Redesigning an antibody against a cyanobacterial transcriptional regulator

The target, a transcriptional regulator from Cyanophyceae, or possibly one domain of it: MNNSNAYIELLKSFPPRPITVESELIATQETSDSLLDKGELTPDECDYLNLLGMLVYEYEQTLEPIPDIYGVELLNALI

The starting antibody Fv: VH: EVQLVESGGGLVQPGGSLRLSCAASGFTLSRYDMSWVRQAPGKGLEWVSVIYRTGRTRYADSVKGRFTISRHNSKNTLYLQMNSLRAEDTAVYYCARLHHDRDVWGQGTTVTVSS VL: DIVMTQSPSFLSASVGDRVTITCRASQGIFSPFLAWYQQKPGKAPKLLIYAASSLQSGVPSRFSGSGSGTEFTLTISSLQPEDFATYYCQQHLVFRPVTFGQGTKLEIK

The predicted pose of the binder on its target:
């Protein structure tokens, strides 16, 4: 992994943490948006964004699926 | 049943405008990132635009400044406003929920841009 | 943007054959963000494999995916008549534009 000073500064600016609630997901997306909006990304910024993306993925995997249709009926079918 | 149904395609002249609709049923559209994906005749799939559940939007470079993605939450409907249409925008347009193992695609609606 | 390049672009094969389609990314992709789709003429794409190697519900076990980093493969272990279609890899990195490979058309020999 590349641990240059630039990468460390990214970690300090928004320290990555496991996401446990929707508000944390939203904050993670806002941080990612600010980097993407600046244009070309450095390798460190790409690595940092990939790290944030892994955290979002883990959050989405650890929850019961957001109910699609007939959420109560789907839940009943699974129990 | 989870479904996406596109409508609003048709024949339009270059420089014209068209608004596509995508009615979602069986799920709350605003809880997911929603995308438009298009396919020109005989060509591959091209992602066009996304609206994230936060409301943030992104566009492919080929449509940026001309197309606007939006949603109407109480109608559970996704939209694509297409302005300044060009011949290369001719394609089948799919509405898609691209969400890991819970993908949903519509049947597509055809847009033909020709004089 | 991440460029996804499939090889081959066109493949001719017989029922019963084992085929492999490769997808290369212009930069490394975390495996959960790689998917494979099948598309038949006139139909919407159908998800086959998500997270690089996870088989979608209802997809026959003859389909499998593997790979990591910049190189991923879709394998069909014994082709059936219904498998003749176009196949796409797709990356869906969080917060970035989705991109598809250019497609691999699989036809009857």
């Amino acid at each position: 992994m590349n641990n240059s000073n630039a990468y460390i500064e990214l970690l300090k600016s928004f320290p990555p943490r496991p996401i446990t609630v929707e508000s944390e997901l939203i904050a993670t997306q806002e941080t990612s948006d600010s980097l993407l909006d600046k244009g070309e990304l450095t390798p460190d910024e790409c690595d940092y964004l990939n790290l944030l993306g892994m955290l979002v993925y883990e959050y989405e995997q650890t929850l019961e699926p957001i109910p699609d249709i007939y959420g109560v009926e789907l839940l009943n079918a699974l129990i | 049943e989870v479904q996406l149904v596109e409508s609003g395609g048709g024949l339009v002249q270059p420089g014209g405008s068209l608004r596509l609709s995508c009615a979602a049923s069986g799920f709350t559209l605003s809880r997911y990132d929603m995308s438009w994906v298009r396919q020109a005749p005989g060509k591959g799939l091209e992602w066009v635009s996304v609206i994230y559940r936060t409301g943030r939007t992104r566009y492919a470079d080929s449509v940026k400044g001309r197309f606007t993605i939006s949603r109407h939450n109480s109608k559970n409907t996704l939209y694509l406003q297409m302005n300044s249409l060009r011949a290369e925008d001719t394609a089948v347009y799919y509405c898609a929920r691209l969400h890991h193992d819970r993908d949903v695609w519509g049947q597509g609606t055809t847009v033909t841009v020709s004089s | 943007d991440i460029v996804m390049t499939q090889s081959p672009s066109f493949l001719s094969a017989s029922v019963g054959d084992r085929v492999t389609i490769t997808c290369r990314a212009s930069q490394g992709i975390f495996s959960p963000f790689l998917a494979w789709y099948q598309q038949k003429p006139g139909k919407a794409p159908k998800l086959l494999i998500y997270a690089a190697s996870s088989l979608q519900s209802g997809v026959p076990s003859r389909f499998s995916g593997s790979g990591s980093g910049t190189e991923f493969t879709l394998t069909i272990s014994s082709l059936q008549p219904e498998d003749f279609a176009t196949y796409y890899c797709q990356q869906h990195l969080v917060f970035r534009p989705v991109t598809f490979g250019q497609g691999t058309k699989l036809e009857i020999k």

The site is mostly helical, with acidic target residues such as E22, D33, D37 and E60 alongside nonpolar and aromatic ones such as M54, V56 and Y57. At the start, arginines in heavy-chain CDR-H2 pair with the first three acids, while light-chain F30, P32, F33, V94 and F95 supply much of the nonpolar contact. Numbering is sequential along each chain. All structures and outcomes here are model predictions, untested by experiment. Each step is compared with the working design, the best so far.

With heavy-chain Y32->W + light-chain V94->Y + F95->Q, predicted binding is essentially unchanged. In CDR-L3, the tyrosine reaches further than valine, adding target Y57 and a hydrogen bond to E60, but the glutamine gives up target T28 and V56. The CDR-H1 tryptophan loses target I66, and the pose shifts. Gains and losses may cancel, and the starting design stays.

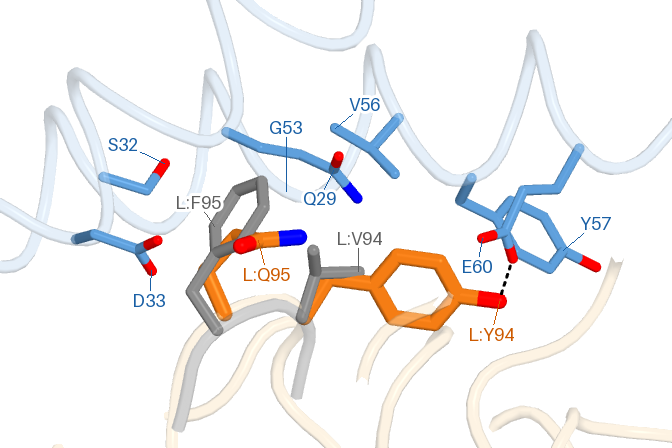
Light-chain V94->Y + F95->Q near target Q29, S32, V56, Y57 and E60, with old side chains gray, new ones orange and target residues blue. Throughout, dashed lines are the polar contacts of just the one model drawn; a bond that most other predictions lack is treated as absent in the text.

Heavy-chain G26->T + R56->S ranks far higher and becomes the working design. In CDR-H2, the arginine's salt bridges to target D33 and D37 give way to a serine that hydrogen-bonds to D33 and rests against Q29. Position 26, in CDR-H1, has no steady contact either way. The pose shifts, so the shorter side chain may allow a better seating, though this step cannot separate the two replacements.

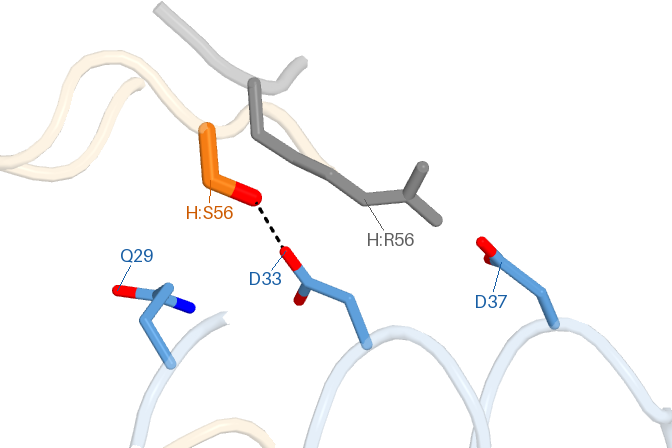
Heavy-chain R56->S with target Q29, D33 and D37.

Heavy-chain H99->K is predicted to bind better and is kept. This CDR-H3 residue trades contact and a hydrogen bond with target E64 for a salt bridge to E60. Lysine is long and reliably positive, which probably suits this acidic patch better than a mostly neutral histidine.

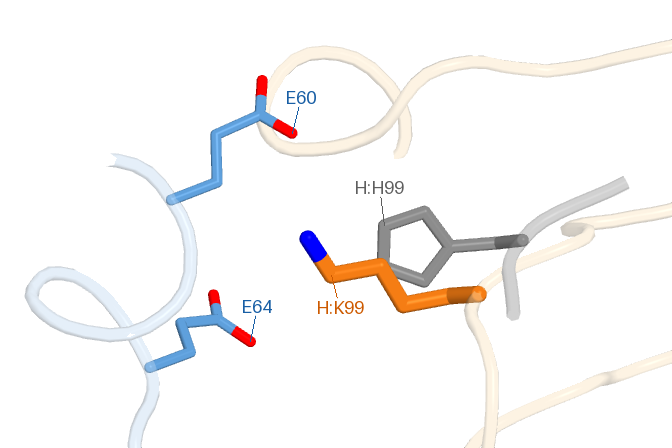
Heavy-chain H99->K with target E60 and E64.

Heavy-chain S56->R, a reversion, ranks lower, so serine stays. Arginine restores the salt bridge to target D33, but the pose moves and light-chain V94 and F95 both lose target G53. Despite new light-chain contacts elsewhere, fit seems to matter more here than an extra charge pair.

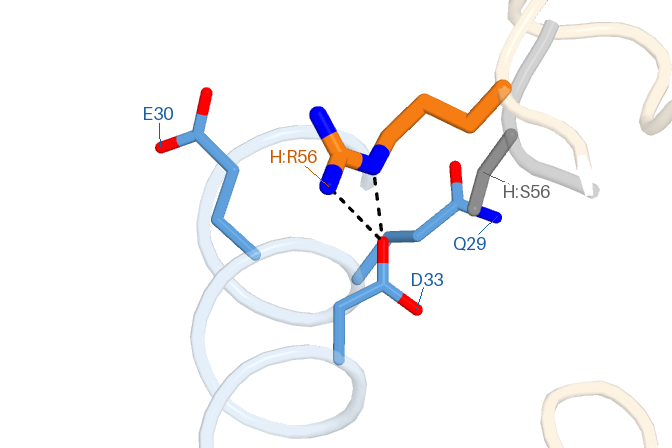
Heavy-chain S56->R with target Q29, E30 and D33.

For heavy-chain T54->V + light-chain S57->R + L93->N, predicted binding is reduced, and the set is dropped. Valine matches threonine's shape in CDR-H2 and adds contact with target I26, but has no hydroxyl to hydrogen-bond to Q29. That is a plausible cost, though not an isolated one. The CDR-L3 asparagine gains a hydrogen bond to target N50, while the CDR-L2 arginine finds no steady partner.

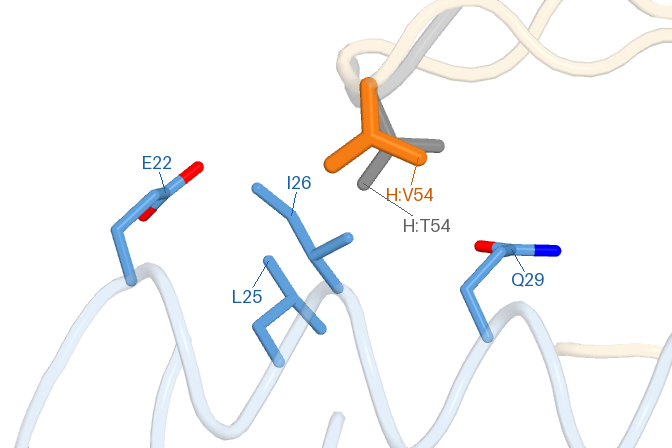
Heavy-chain T54->V with target E22, L25, I26 and Q29.

Heavy-chain T26->G + K99->H is inferior by the score, and both reversions are discarded. Histidine only grazes target E60, and heavy-chain R53 also loses its salt bridge to that acid. Position 26 still makes no steady contact, so losing the lysine is the likelier cause.

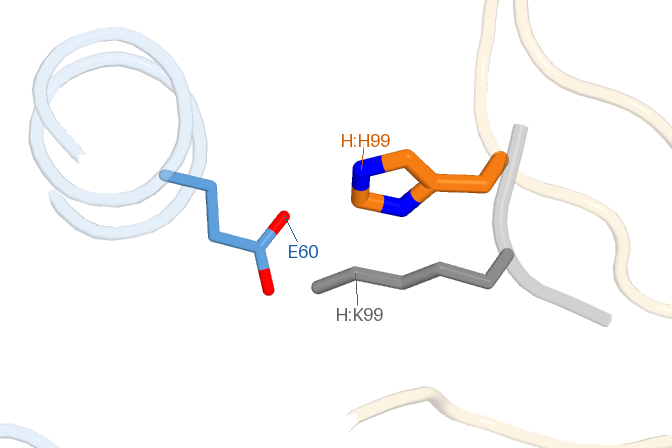
Heavy-chain K99->H with target E60.

Heavy-chain Y32->M ranks about level, leaving the working design as it is. In this pose the tyrosine lies against target E64 and hydrogen-bonds to it, while methionine does neither. The bridge from heavy-chain R53 to target E60 also goes. Neither interaction appears essential.

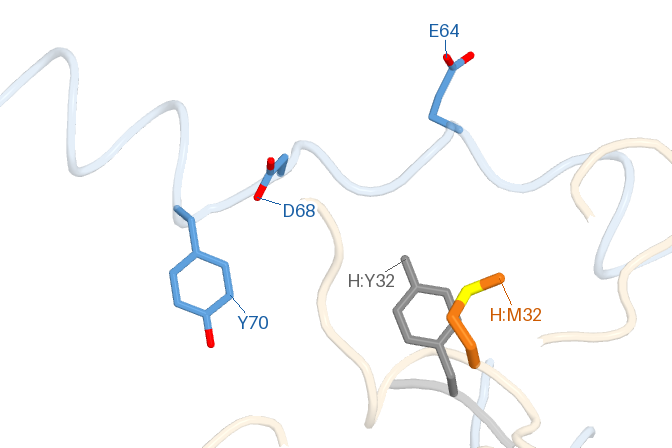
Heavy-chain Y32->M with target E64, D68 and Y70.

With heavy-chain F27->L + Y52->S + T54->I, the modelled interface deteriorates sharply, and nothing is kept. In CDR-H2, serine hardly reaches target Q29, which the tyrosine leaned on, and isoleucine abandons L25 and the Q29 hydrogen bond for I26. The CDR-H1 leucine loses only a faint touch on target D68. The pose shifts and heavy-chain S56 leaves Q29 too, suggesting that the grip around this glutamine matters.

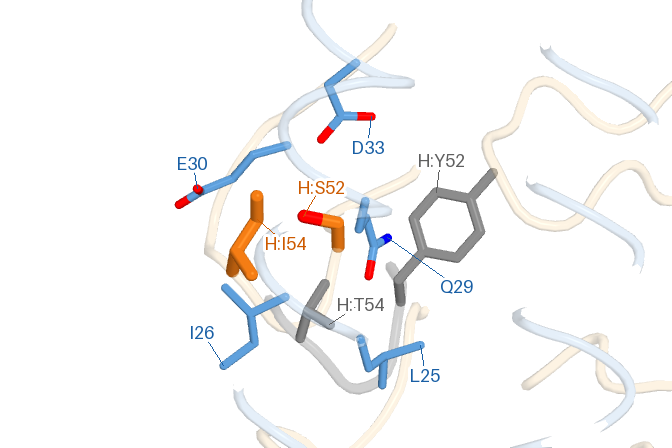
Heavy-chain Y52->S + T54->I with target L25, I26, Q29, E30 and D33.

Light-chain F95->Y is predicted to bind much worse and is rejected. The phenylalanine nestles among target T28, Q29, S32, L52, G53 and V56. Tyrosine keeps only Q29 and V56 of these, picking up L25 as the pose shifts. The snug pocket probably cannot accommodate a hydroxyl at the ring's tip.

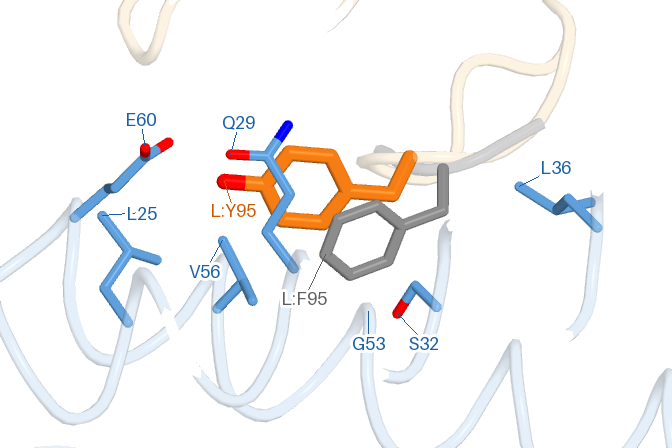
Light-chain F95->Y with target L25, Q29, S32, G53 and V56.

Light-chain F33->W ranks lower, so this CDR-L1 phenylalanine remains. The larger ring keeps target M54 but exchanges Y57 for N50 and G53, while light-chain F95 loses G53. The added bulk may disturb the neighbouring packing more than it contributes.

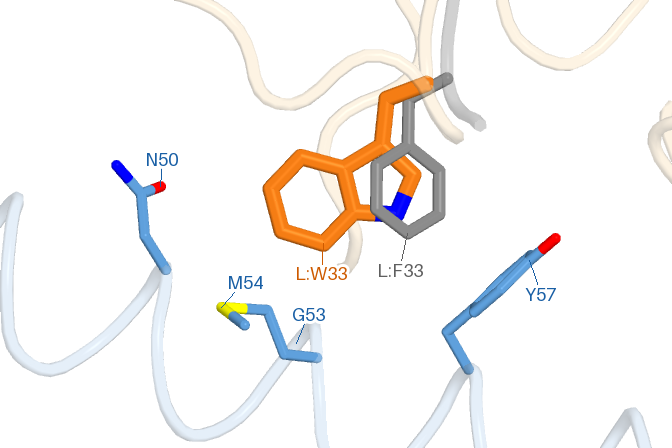
Light-chain F33->W with target N50, G53, M54 and Y57.

Heavy-chain Y32->L + light-chain S57->M + L93->W is predicted to bind worse and is set aside. Tryptophan hydrogen-bonds to target N50 and touches G53, but light-chain F33 loses target M54. The leucine gives up target E64, and the methionine has no steady contact. Crowding by tryptophan is possible, but no single replacement can be blamed.

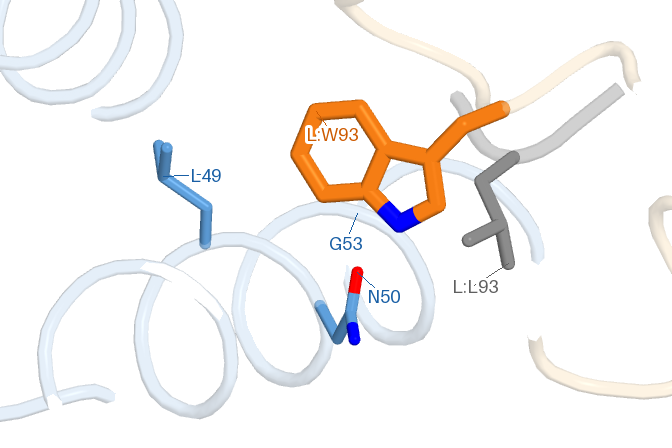
Light-chain L93->W with target L49, N50 and G53.

Heavy-chain H100->G + R102->K + light-chain H92->N is superior by the score and becomes the working design. The replaced residues themselves lose contact: in CDR-H3, glycine leaves target Y57, and lysine only brushes E64, where arginine had a salt bridge and a backbone hydrogen bond. Position 92 in CDR-L3 has no steady contact before or after. However, light-chain R96 now lies along target C46 and L49 and hydrogen-bonds to N50. The benefit may be indirect, and the three share the credit.

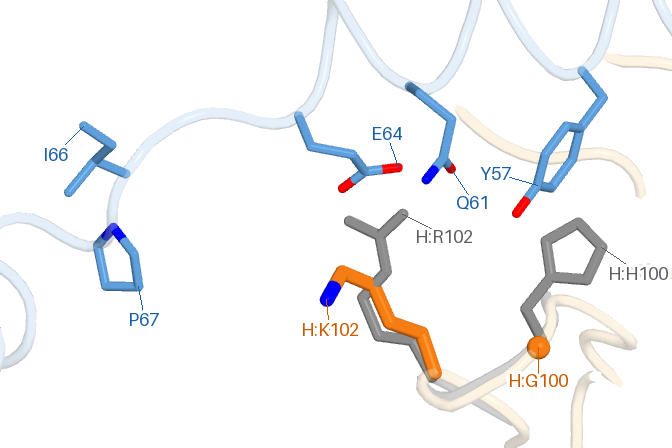
Heavy-chain H100->G + R102->K with target Y57, Q61, E64 and I66.

Light-chain I29->V leaves predicted binding about the same and is not adopted. Neither side chain at this CDR-L1 position holds the target. Light-chain F95 gains target L49 while light-chain R96 loses target C46, apparently an even trade.

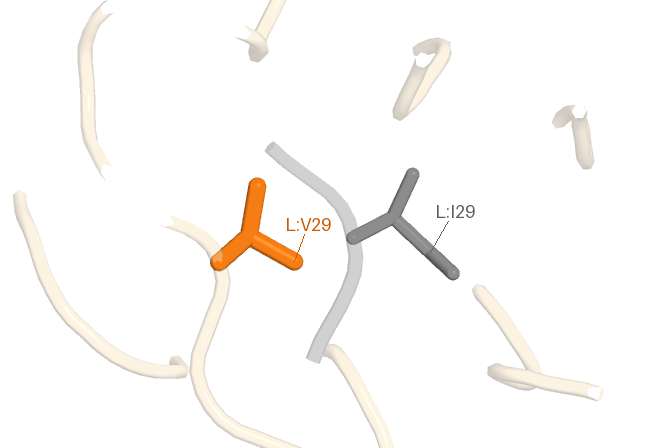
Light-chain I29->V, with no target residue near enough to draw.

Light-chain I29->V + L93->F also ranks level, so the working design stands. Phenylalanine covers target N50 and G53, where leucine only skimmed N50, but light-chain F95 loses target T28 and L52. Contact seems to be redistributed with no net benefit.

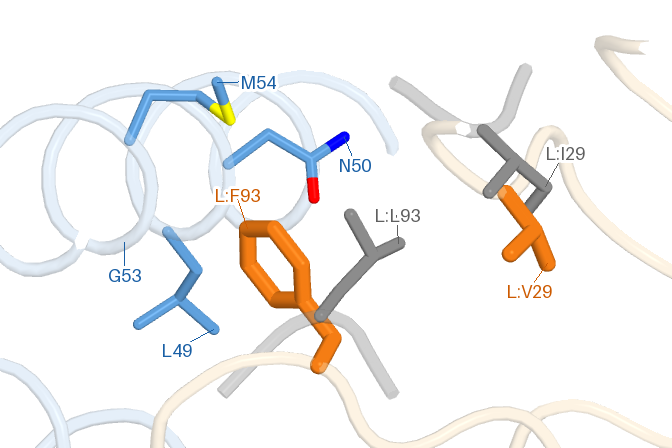
Light-chain I29->V + L93->F with target L49, N50, G53 and M54.

Heavy-chain Y32->L + R53->H + light-chain R96->T ranks far lower and is dropped. In CDR-H2, histidine offers a hydrogen bond to target E22 and contact with L25 in place of salt bridges to E22 and E60. The short CDR-L3 threonine loses target L41, C46, L49 and N50, and the pose shifts. Position 32 has no steady contact to lose by now, so the two arginines are the main suspects.

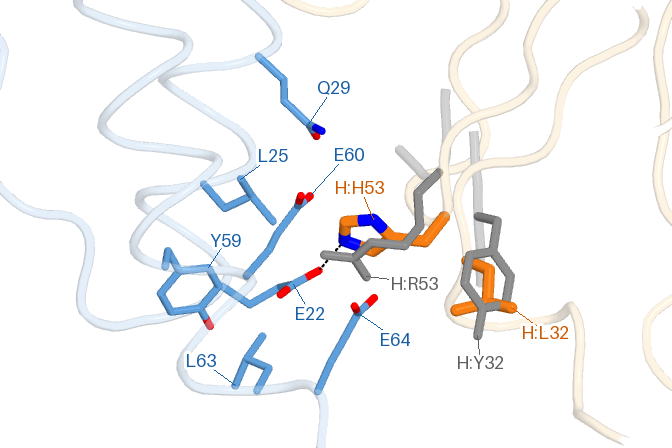
Heavy-chain Y32->L + R53->H with target E22, L25, E60 and E64.

For heavy-chain Y52->T + K102->N + light-chain R96->H, predicted binding is greatly reduced, and none is carried forward. Threonine loses target Q29, asparagine loses a slight touch on E64, and other CDR-H2 contacts loosen. Histidine keeps the hydrogen bond to target N50 but not the contacts with L41, C46 and L49, hinting that arginine's long stalk is useful as well as its polar tip.

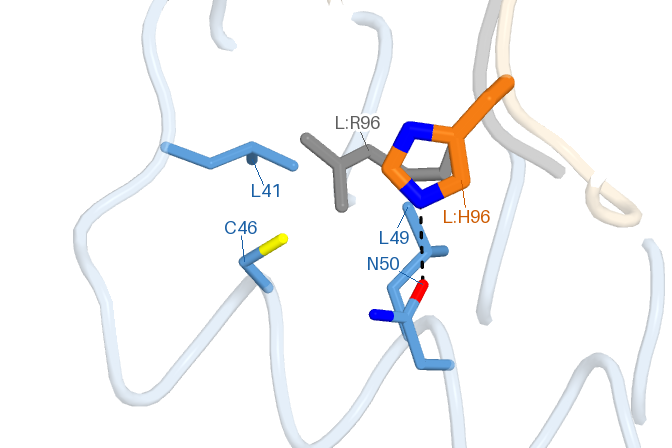
Light-chain R96->H with target L41, C46, L49 and N50.

With heavy-chain T26->G + light-chain I29->V, the ranking hardly moves, and the working design is retained. Glycine makes only a glancing contact with target D68, and the other shifts match those of the valine alone. This suggests that serine 56, more than threonine 26, drove their earlier joint gain.

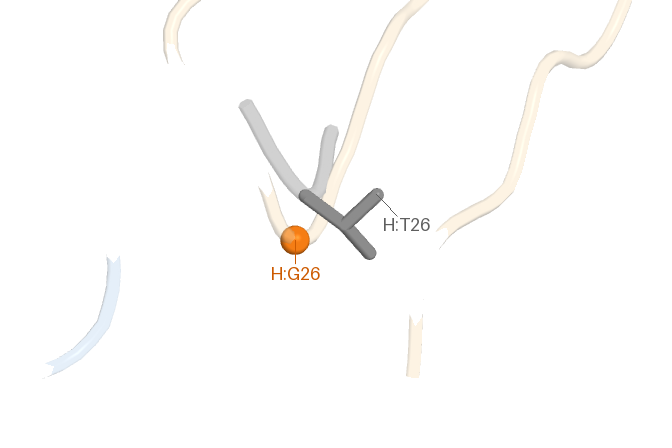
Heavy-chain T26->G, with no target residue near enough to draw.

Heavy-chain R31->S + R53->Y + R58->I ranks far lower and is rejected. The variant cannot be placed on the target with confidence, so its contacts are unknown. Beforehand, R53 paired with target E22 and E60, and CDR-H2 neighbour R58 paired with target D37 and touched L36, while R31 in CDR-H1 had no steady partner. Removing three positive charges against an acidic site is a likely explanation.

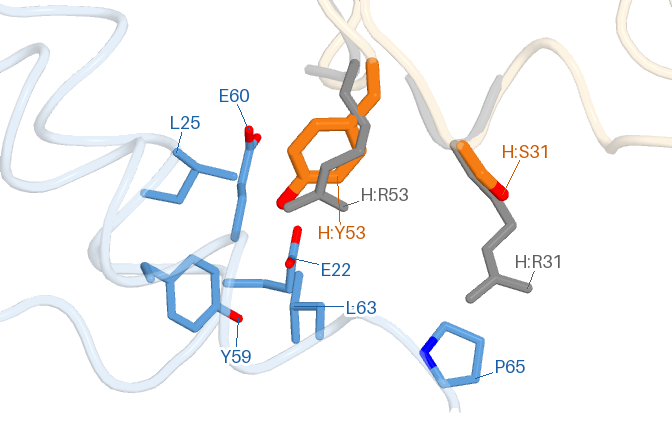
Heavy-chain R31->S + R53->Y, laid onto the working design's pose, with target E22, L25, Y59 and E60.

The best design carries heavy-chain G26->T + R56->S + H99->K + H100->G + R102->K + light-chain H92->N. It ranks far above the start, and its interface is predicted with confidence.

Its sequence: VH: EVQLVESGGGLVQPGGSLRLSCAASTFTLSRYDMSWVRQAPGKGLEWVSVIYRTGSTRYADSVKGRFTISRHNSKNTLYLQMNSLRAEDTAVYYCARLKGDKDVWGQGTTVTVSS VL: DIVMTQSPSFLSASVGDRVTITCRASQGIFSPFLAWYQQKPGKAPKLLIYAASSLQSGVPSRFSGSGSGTEFTLTISSLQPEDFATYYCQQNLVFRPVTFGQGTKLEIK

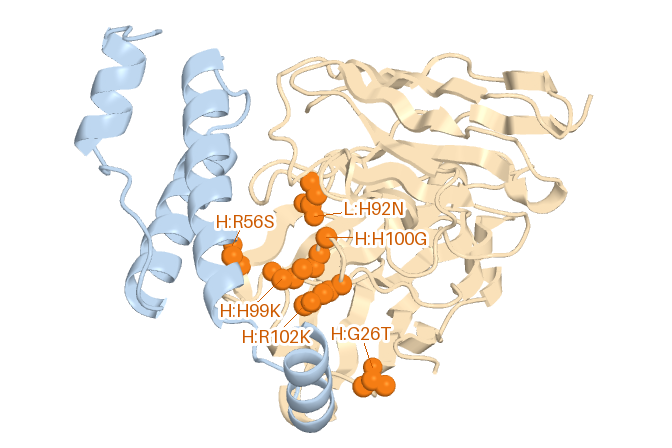
The whole final complex, with the target pale blue, the binder pale orange and side chains that differ from the start as orange spheres.

The predictions favor long, positive side chains facing this target's acids: heavy-chain K99 at E60 and, on evidence from combined replacements, heavy-chain R53 at E22 and E60 and R58 at D37. Heavy-chain position 56 is the exception, where a small serine that hydrogen-bonds to target D33 is preferred to arginine. Around target Q29, they favor keeping the ring of heavy-chain Y52 and the hydroxyl of T54, though neither was changed alone.

On the light chain, they favor phenylalanine at 95, in the pocket around target L52, G53 and V56, and at 33, against target M54 and Y57. A long arginine at light-chain 96 appears to suit target L41, C46, L49 and N50. The things to avoid are tyrosine at light-chain 95, tryptophan at light-chain 33, and stripping the CDR-H2 arginines at 53 and 58. Extra contacts from light-chain 93 come with no predicted gain, while heavy-chain 26 and 32 and light-chain 29 appear to tolerate change.